A phenylalanine lies on a strand of the target, a DUF5640 domain-containing protein from unclassified Candidatus Epulonipiscium, in a site that combines hydrophobic side chains with glutamate-rich loops. The binder is an 84-residue miniprotein. Every structure and every effect on binding described here is computed, not measured.

Target sequence: MHKILLAATIIIISFYLINSHNTPDIVGTWYSEETGEKIIFNENGSVELENVNYIPKYEIITPTKMIYTINNQVFEMNFRIEDNQLYWGISEPEIFSKKKGE

Starting binder: METVRVKFRGEAPATRTNRRTGEPIRKILNFEVVARIPVSQFSDPEDFPEQYDENGQDFVSAFLLDNSSWRPDSDFPVDVEVLD

Here is the predicted structure of the unmutated complex.
């Protein structure tokens, strides 16, 4: 009885640990559906914006929230990824896609 | 470092350019952003919301300029709330 409960507990904990590491894949190049502007989330934690000469940083803390750091200022940014679309921004979220210009 | 979470919320009339067409896009942005601000930036934590009521627009404007192509068209009020 105790060994069965211990095994079940380990399995449940392992399941939660595995699922807690399943974050959306934000890494890559995205294009604003409204403007065609590009944003790149690099695997190393940097962000590339068009027409700016600085490099923000990001850290995923939940499947829908990141810490976004720019010019030593730290922000909590909401995001989500659904059907190959990234919803990201400080206002009504801007929609980005992987397809350039469509 | 000890920080305070501050929410900046409001509406900003703003313009950006559609890069594909060159035409302006004008909207009223409903913005909401949470910053984590070091406590050391304030002489008295109890005065925190008052300090940002005076500077909230400048803070949001700088964020838009640094992180987007949105450019505010006019002054706009900002609601400032210290979060737990």
């Amino acid at each position: 009885m105790h060994k069965i409960l211990l095994a079940a507990t380990i399995i449940i904990i392992s399941f939660y640990l595995i699922n807690s590491h399943n974050t959306p894949d934000i890494v890559g190049t995205w294009y604003s559906e409204e403007t065609g502007e590009k944003i790149i989330f690099n695997e190393n934690g940097s962000v590339e914006l068009e027409n700016v000469n600085y490099i923000p940083k990001y850290e995923i803390i939940t499947p829908t929230k990141m810490i976004y750091t720019i010019n030593n200022q730290v922000f909590e940014m909401n995001f989500r990824i659904e059907d190959n679309q990234l919803y990201w921004g400080i206002s009504e979220p801007e929609i980005f896609s992987k397809k350039k210009g469509e | 470092m000890e920080t305070v979470r501050v929410k900046f919320r409001g509406e900003a009339p703003a313009t950006r350019t559609n890069r594909r067409t060159g035409e302006p896009i004008r909207k009223i942005l409903n913005f909401e952003v949470v910053a984590r601000i070091p406590v050391s930036q304030f002489s008295d934590p109890e005065d925190f919301p008052e300090q940002y009521d005076e500077n909230g627009q400048d803070f949001v404007s700088a964020f838009l300029l640094d992180n987007s192509s949105w450019r505010p068209d006019s002054d706009f009020p900002v609601d400032v709330e210290v979060l737990d």

The binder's second strand forms backbone hydrogen bonds with the target, its helix covers target F75, and its basic residues face target E34, E37 and E50. Each design applies substitutions to the baseline, the best binder so far.

Design 1 is R19K/A35F/S68Q. In the baseline, R19 forms a salt bridge with target E50, A35 rests on target F75, and S68 has no lasting contact. Of the two, the baseline is the better predicted binder by far. The variant has no reliable pose. Lysine preserves the charge, so added bulk elsewhere is a possible cause.

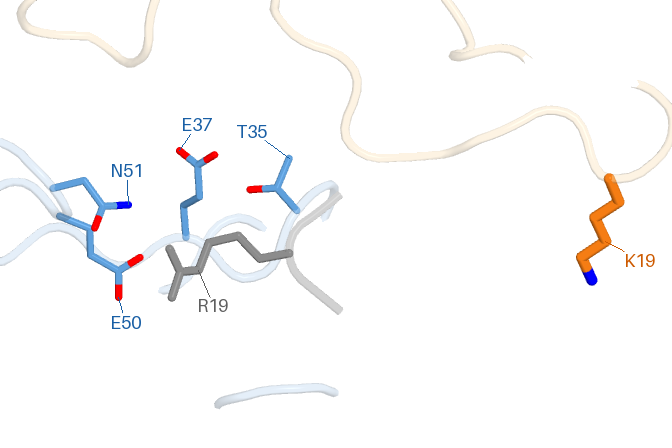
R19K overlaid on the baseline pose near target T35, E37 and E50, with the old side chain gray, the new one orange and target residues blue. In every panel, a dashed line is a polar contact in that particular model; the description keeps to bonds found in a majority of the models.

Design 2, R19Y/V34Y/S69E, replaces R19, the V34 that pairs with target E76, and the S69 that hydrogen-bonds to target E37. This binder is predicted to hold the target far less well than the baseline. Its placement is uncertain, but removing a positive charge and adding a negative one probably suits this acidic region poorly.

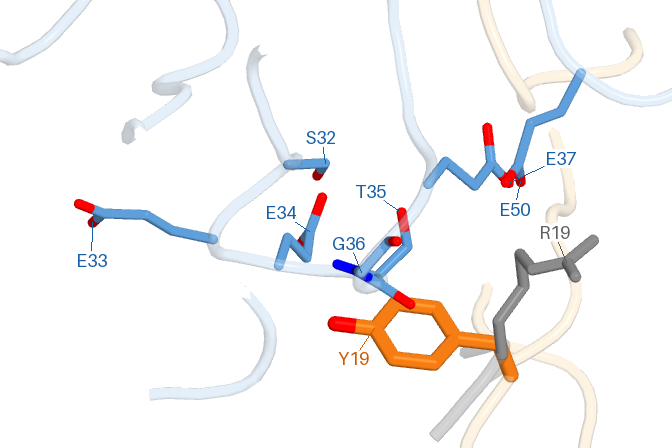
R19Y overlaid on the baseline pose near target T35, E37 and E50.

Design 3 is R5Q/L29R/F63W/N67D. R5 bridges to target E76, L29 touches target S91, F63 lies against target F75, M77 and I90, and N67 hydrogen-bonds to target Y68. Swapped into the baseline, these residues severely impair predicted binding. No dependable pose emerges, though a larger ring and a new charge could both disturb the hydrophobic patch.

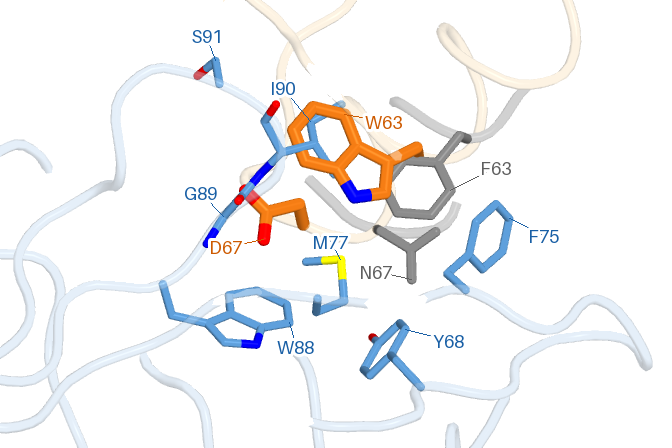
N67D and F63W overlaid on the baseline pose near target Y68, F75, M77 and I90.

Design 4, E32M/R36S/F63I, alters E32, whose backbone pairs with target I90, R36, which forms a salt bridge with target E76, and F63. The prediction strongly prefers the baseline. The variant cannot be placed with confidence, and losing both a salt bridge and aromatic packing may be why.

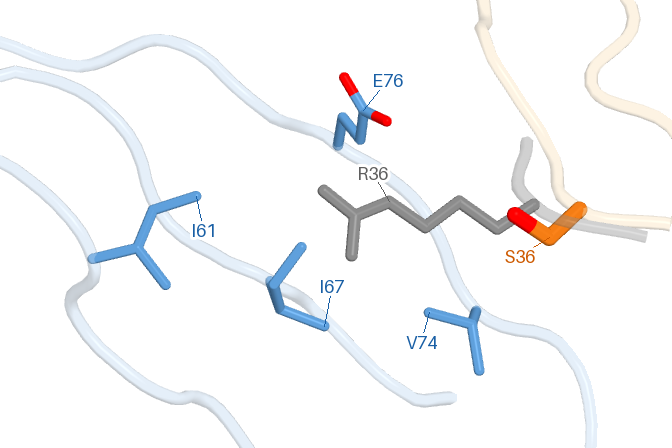
R36S near target I67, V74 and E76.

Design 5 is N18T/R19Y/K27N. N18 hydrogen-bonds to the backbone of target E34, while R19 and K27 pair with the carboxylates of target E50 and E34. The resulting binder is expected to bind far worse than the baseline. T18 touches target T35 and Y19 lies against target E37 and N51, but N27 has no steady partner. Packing apparently cannot replace the lost polar bonds.

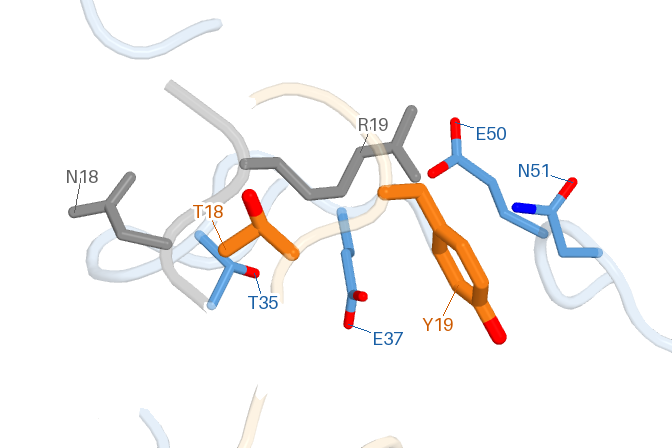
R19Y and N18T near target T35, E37, E50 and N51, with the old binder overlaid on the new pose.

Design 6, R16F/K27P/E32D/N67L, changes R16, which bridges to target E34, E37 and E94, along with K27 (target E34), E32 (target I90) and N67 (target Y68). The changes sharply weaken modelled binding and leave no trustworthy pose. Positive charge is lost again, and proline, lacking a backbone NH, may disrupt the strand.

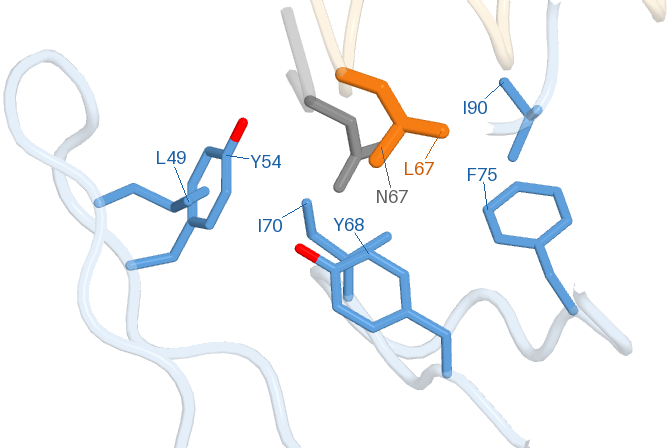
N67L near target Y54, Y68 and I70.

Design 7 is R5E/R19K/F31W/D66V. R5 and R19 pair with target E76 and E50, F31 grazes target I90 and S91, and D66 touches target Y54. Between baseline and variant, the baseline is predicted to bind far better. K19 keeps the arginine's contacts, W31 settles on target I90, and V66 reaches target Y54 and I70. However, E5 now faces the like charge of target E76, making repulsion a plausible cause.

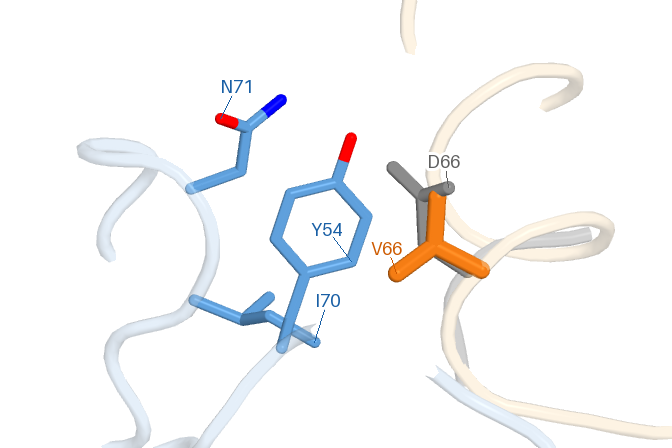
D66V near target Y54, I70 and N71.

Design 8, R19L/R20A/I25L/N67D, replaces R19 (target E50), R20, which hydrogen-bonds to the target backbone from S32 to E34, I25, which rests on target E34, and N67 (target Y68). This binder is predicted to attach less well than the baseline. L19 merely leans on target N51, A20 loses contact, and L25 and D67 only brush the target. A looser grip on the acidic loops probably contributes.

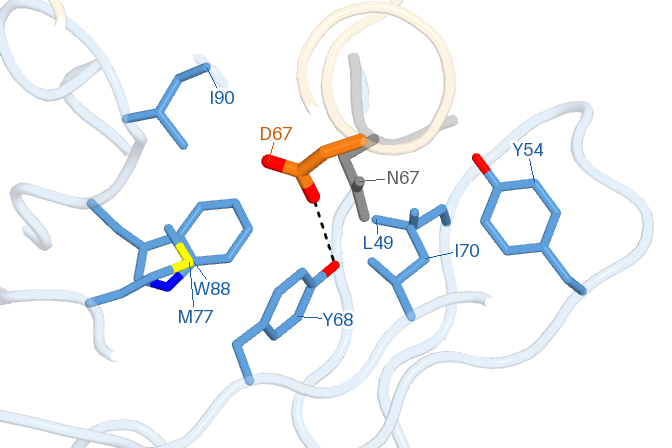
N67D near target L49, Y68, W88 and I90.

Design 9 is N18I/N30K/R36S. N18 bonds to the backbone of target E34, N30 to that of target E92, and R36 to target V74 and E76. Together the substitutions reduce predicted binding. I18 loses its hydrogen bond, while K30 adds packing on target E92. S36 keeps the backbone pairing but loses the salt bridge to target E76, which may matter here.

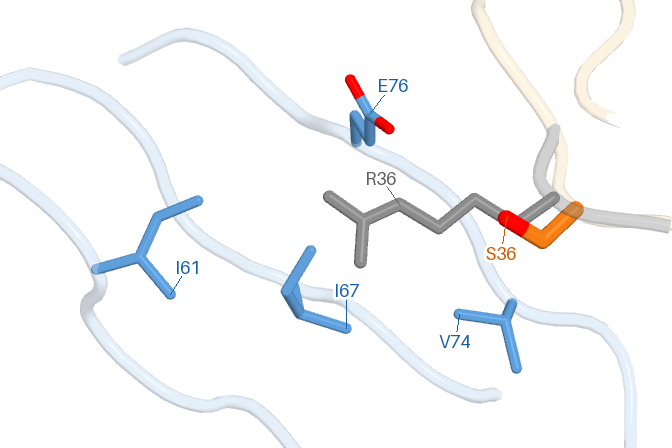
R36S beside target V74 and E76.

Design 10, R16V/A35K/L65P, changes R16 among the target glutamates, A35 on target F75, and L65, which has no steady contact. The baseline is by far the stronger binder in the prediction. Without a credible pose, lost salt bridges, a lysine against an aromatic ring and a proline in the helix all remain suspects.

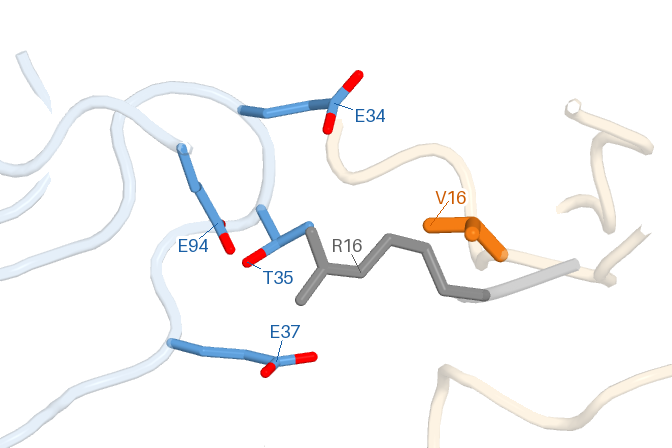
R16V overlaid on the baseline pose near target E34, E37 and E94.

Design 11 is K27T/E32M/R36M/N67D, at positions contacting target E34, I90, E76 and Y68, respectively. The binder bearing it is expected to hold far more weakly than the baseline. Its pose is unresolved, but neither threonine nor methionine can sustain the former salt bridges.

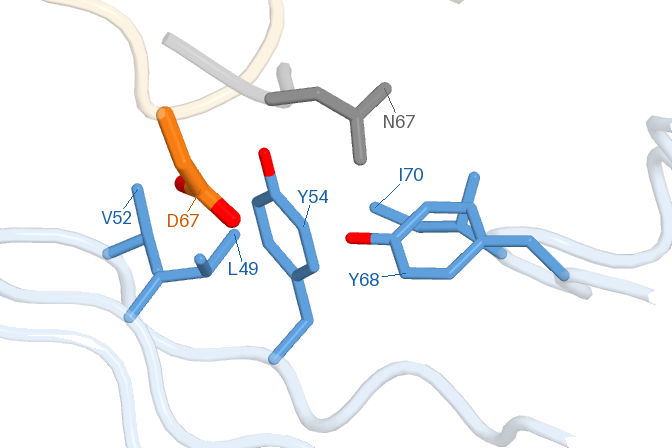
N67D overlaid on the baseline pose near target Y54, Y68 and I70.

Design 12 is K27R/L65R/D66L. K27 pairs with target E34, L65 has no regular partner, and D66 touches target Y54. These changes leave predicted binding about the same, so the baseline stands. R27 preserves the salt bridge, R65 grazes target Y54, and L66 hydrogen-bonds to Y54 through its backbone and packs on target I70. Extra contacts evidently need not bring a gain.

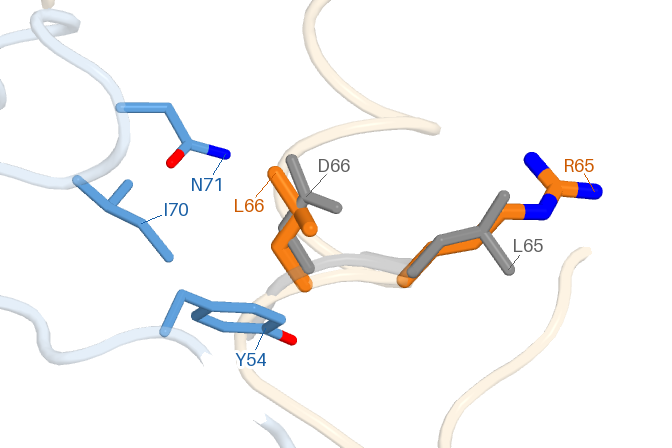
D66L and L65R near target Y54, I70 and N71.

Design 13, N18S/R19K/K27R/S68Q, alters N18 and K27 at target E34, R19 at target E50, and the unengaged S68. Of the two, the variant is the better predicted binder, and it becomes the baseline. S18 gives up a hydrogen bond, K19 keeps its salt bridge, and R27 reaches target E92 as well as E34. Q68 packs on target G89 and hydrogen-bonds to the backbone of target I90, perhaps anchoring the helix. No substitution can take sole credit, and R19K and S68Q also appeared in design 1, so their context matters.

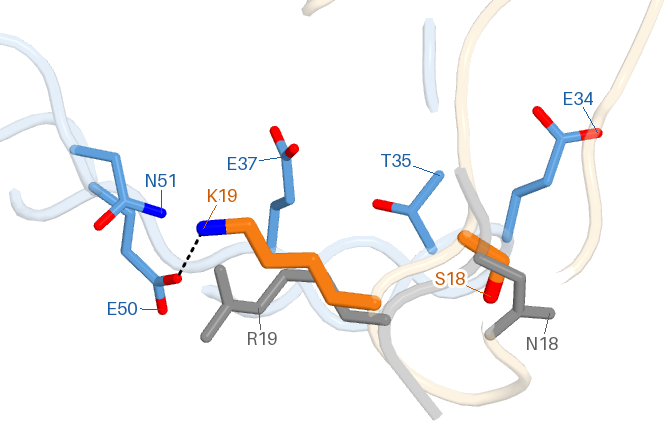
R19K and N18S near target E34, T35, E37 and E50.

Design 14 is D44S/D66G/N67T. D44 has no steady contact, D66 touches target Y54, and N67 hydrogen-bonds to target Y68 and packs on target W88. This binder is predicted to bind better than the baseline and replaces it. S44 remains unengaged, the G66 backbone now bonds to target Y68, and T67 fits against target Y68, M77 and W88. Smaller residues may seat the helix better, and removing aspartates may also help against an acidic target.

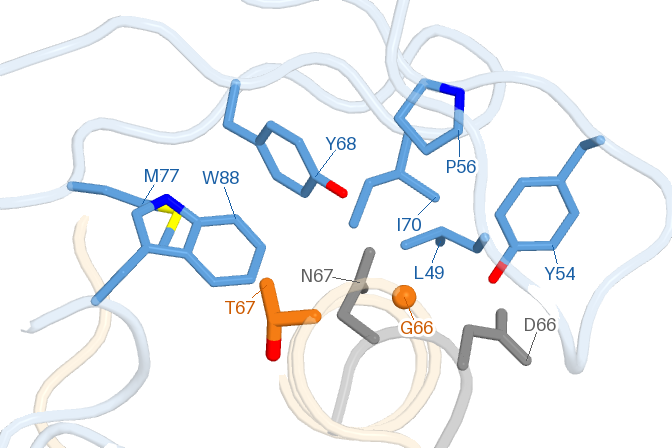
N67T and D66G near target Y54, Y68, M77 and W88.

Design 15 is N30P/A35F/F42E. N30 makes a backbone hydrogen bond to target S91, A35 rests on target F75, and F42 has no steady contact. Swapped in, these residues weaken predicted binding. P30 keeps the bond and E42 finds no partner. F35 spreads over target Q73, V74 and F75, while binder F59 loses its packing on F75, suggesting that the two rings compete.

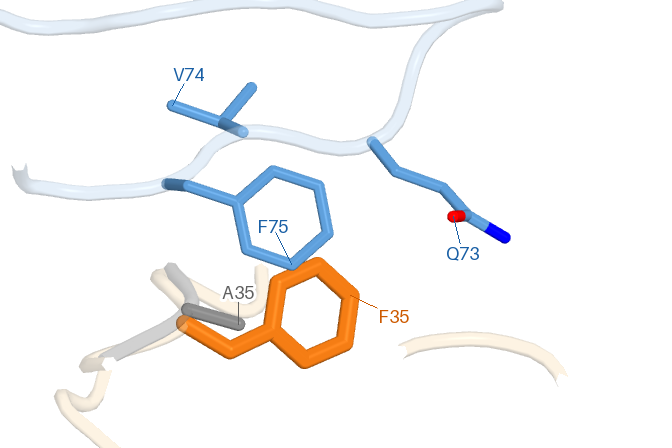
A35F near target Q73, V74 and F75.

Design 16, N30V/F31L/R36N, changes N30 and F31, both near target S91, and R36, which contacts target I67, V74 and E76. The prediction favors the baseline by a wide margin. No convincing pose is found. Every design lacking R36 has fared worse, which points to its salt bridge, although it was never changed alone.

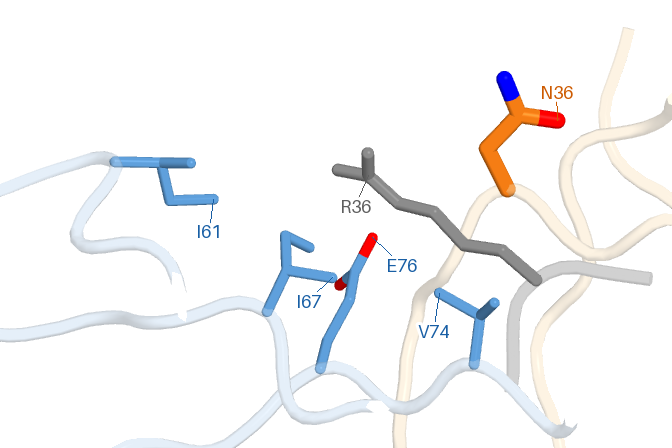
R36N overlaid on the baseline pose near target I67, V74 and E76.

Design 17 is R20E/V33I/P45R/F59I. R20 bonds to the target backbone from E33 to T35, V33 and F59 pack on target F75, and P45 has no lasting contact. This binder is expected to bind about as well as the baseline, which is retained. E20 keeps the backbone bond to target T35, both isoleucines touch target F75, and R45 is unengaged. The charge reversal may be tolerated because R20 made no salt bridge.

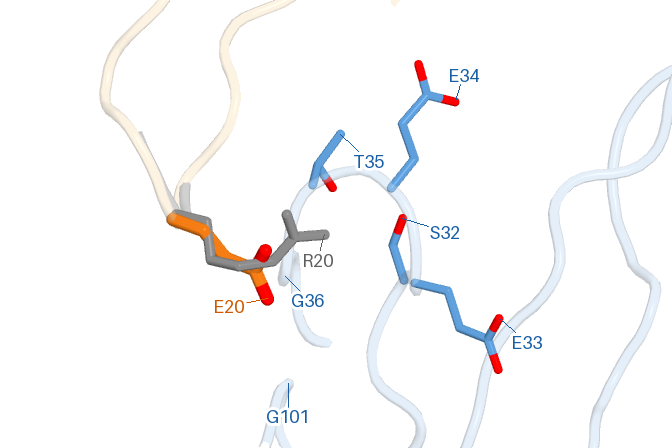
R20E near target E33, E34, T35 and G36.

The best binder overall is design 14, which carries N18S/R19K/K27R/D44S/D66G/N67T/S68Q. It has a confidently modelled interface and is predicted to bind far better than the starting design.

Final binder: METVRVKFRGEAPATRTSKRTGEPIRRILNFEVVARIPVSQFSSPEDFPEQYDENGQDFVSAFLLGTQSWRPDSDFPVDVEVLD

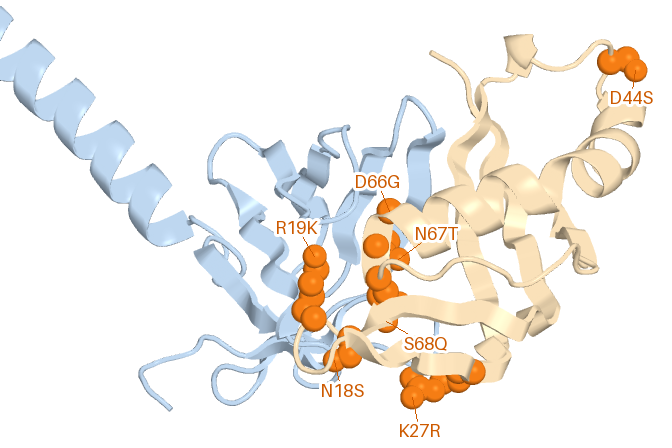
The final complex, with the target pale blue, the binder pale orange and side chains that differ from the start as orange spheres.

The predictions favor a binder that meets the target's glutamates with positive charge: R16 and R27 at target E34, K19 at target E50, and R5 and R36 at target E76. Backbone bonds from binder positions 34 and 36 align the strand, while hydrophobic residues at 33, 59 and 63 and a small A35 cover target F75. In the helix, G66 and a compact T67 suit the patch around target Y68 and W88, and polar Q68 reaches target I90 and E94. Because substitutions always came in groups, these individual roles are inferences. The predictions disfavor designs that remove those salt bridges, put an acidic residue at binder position 5, 67 or 69, or crowd target F75 with a bulky residue at position 35.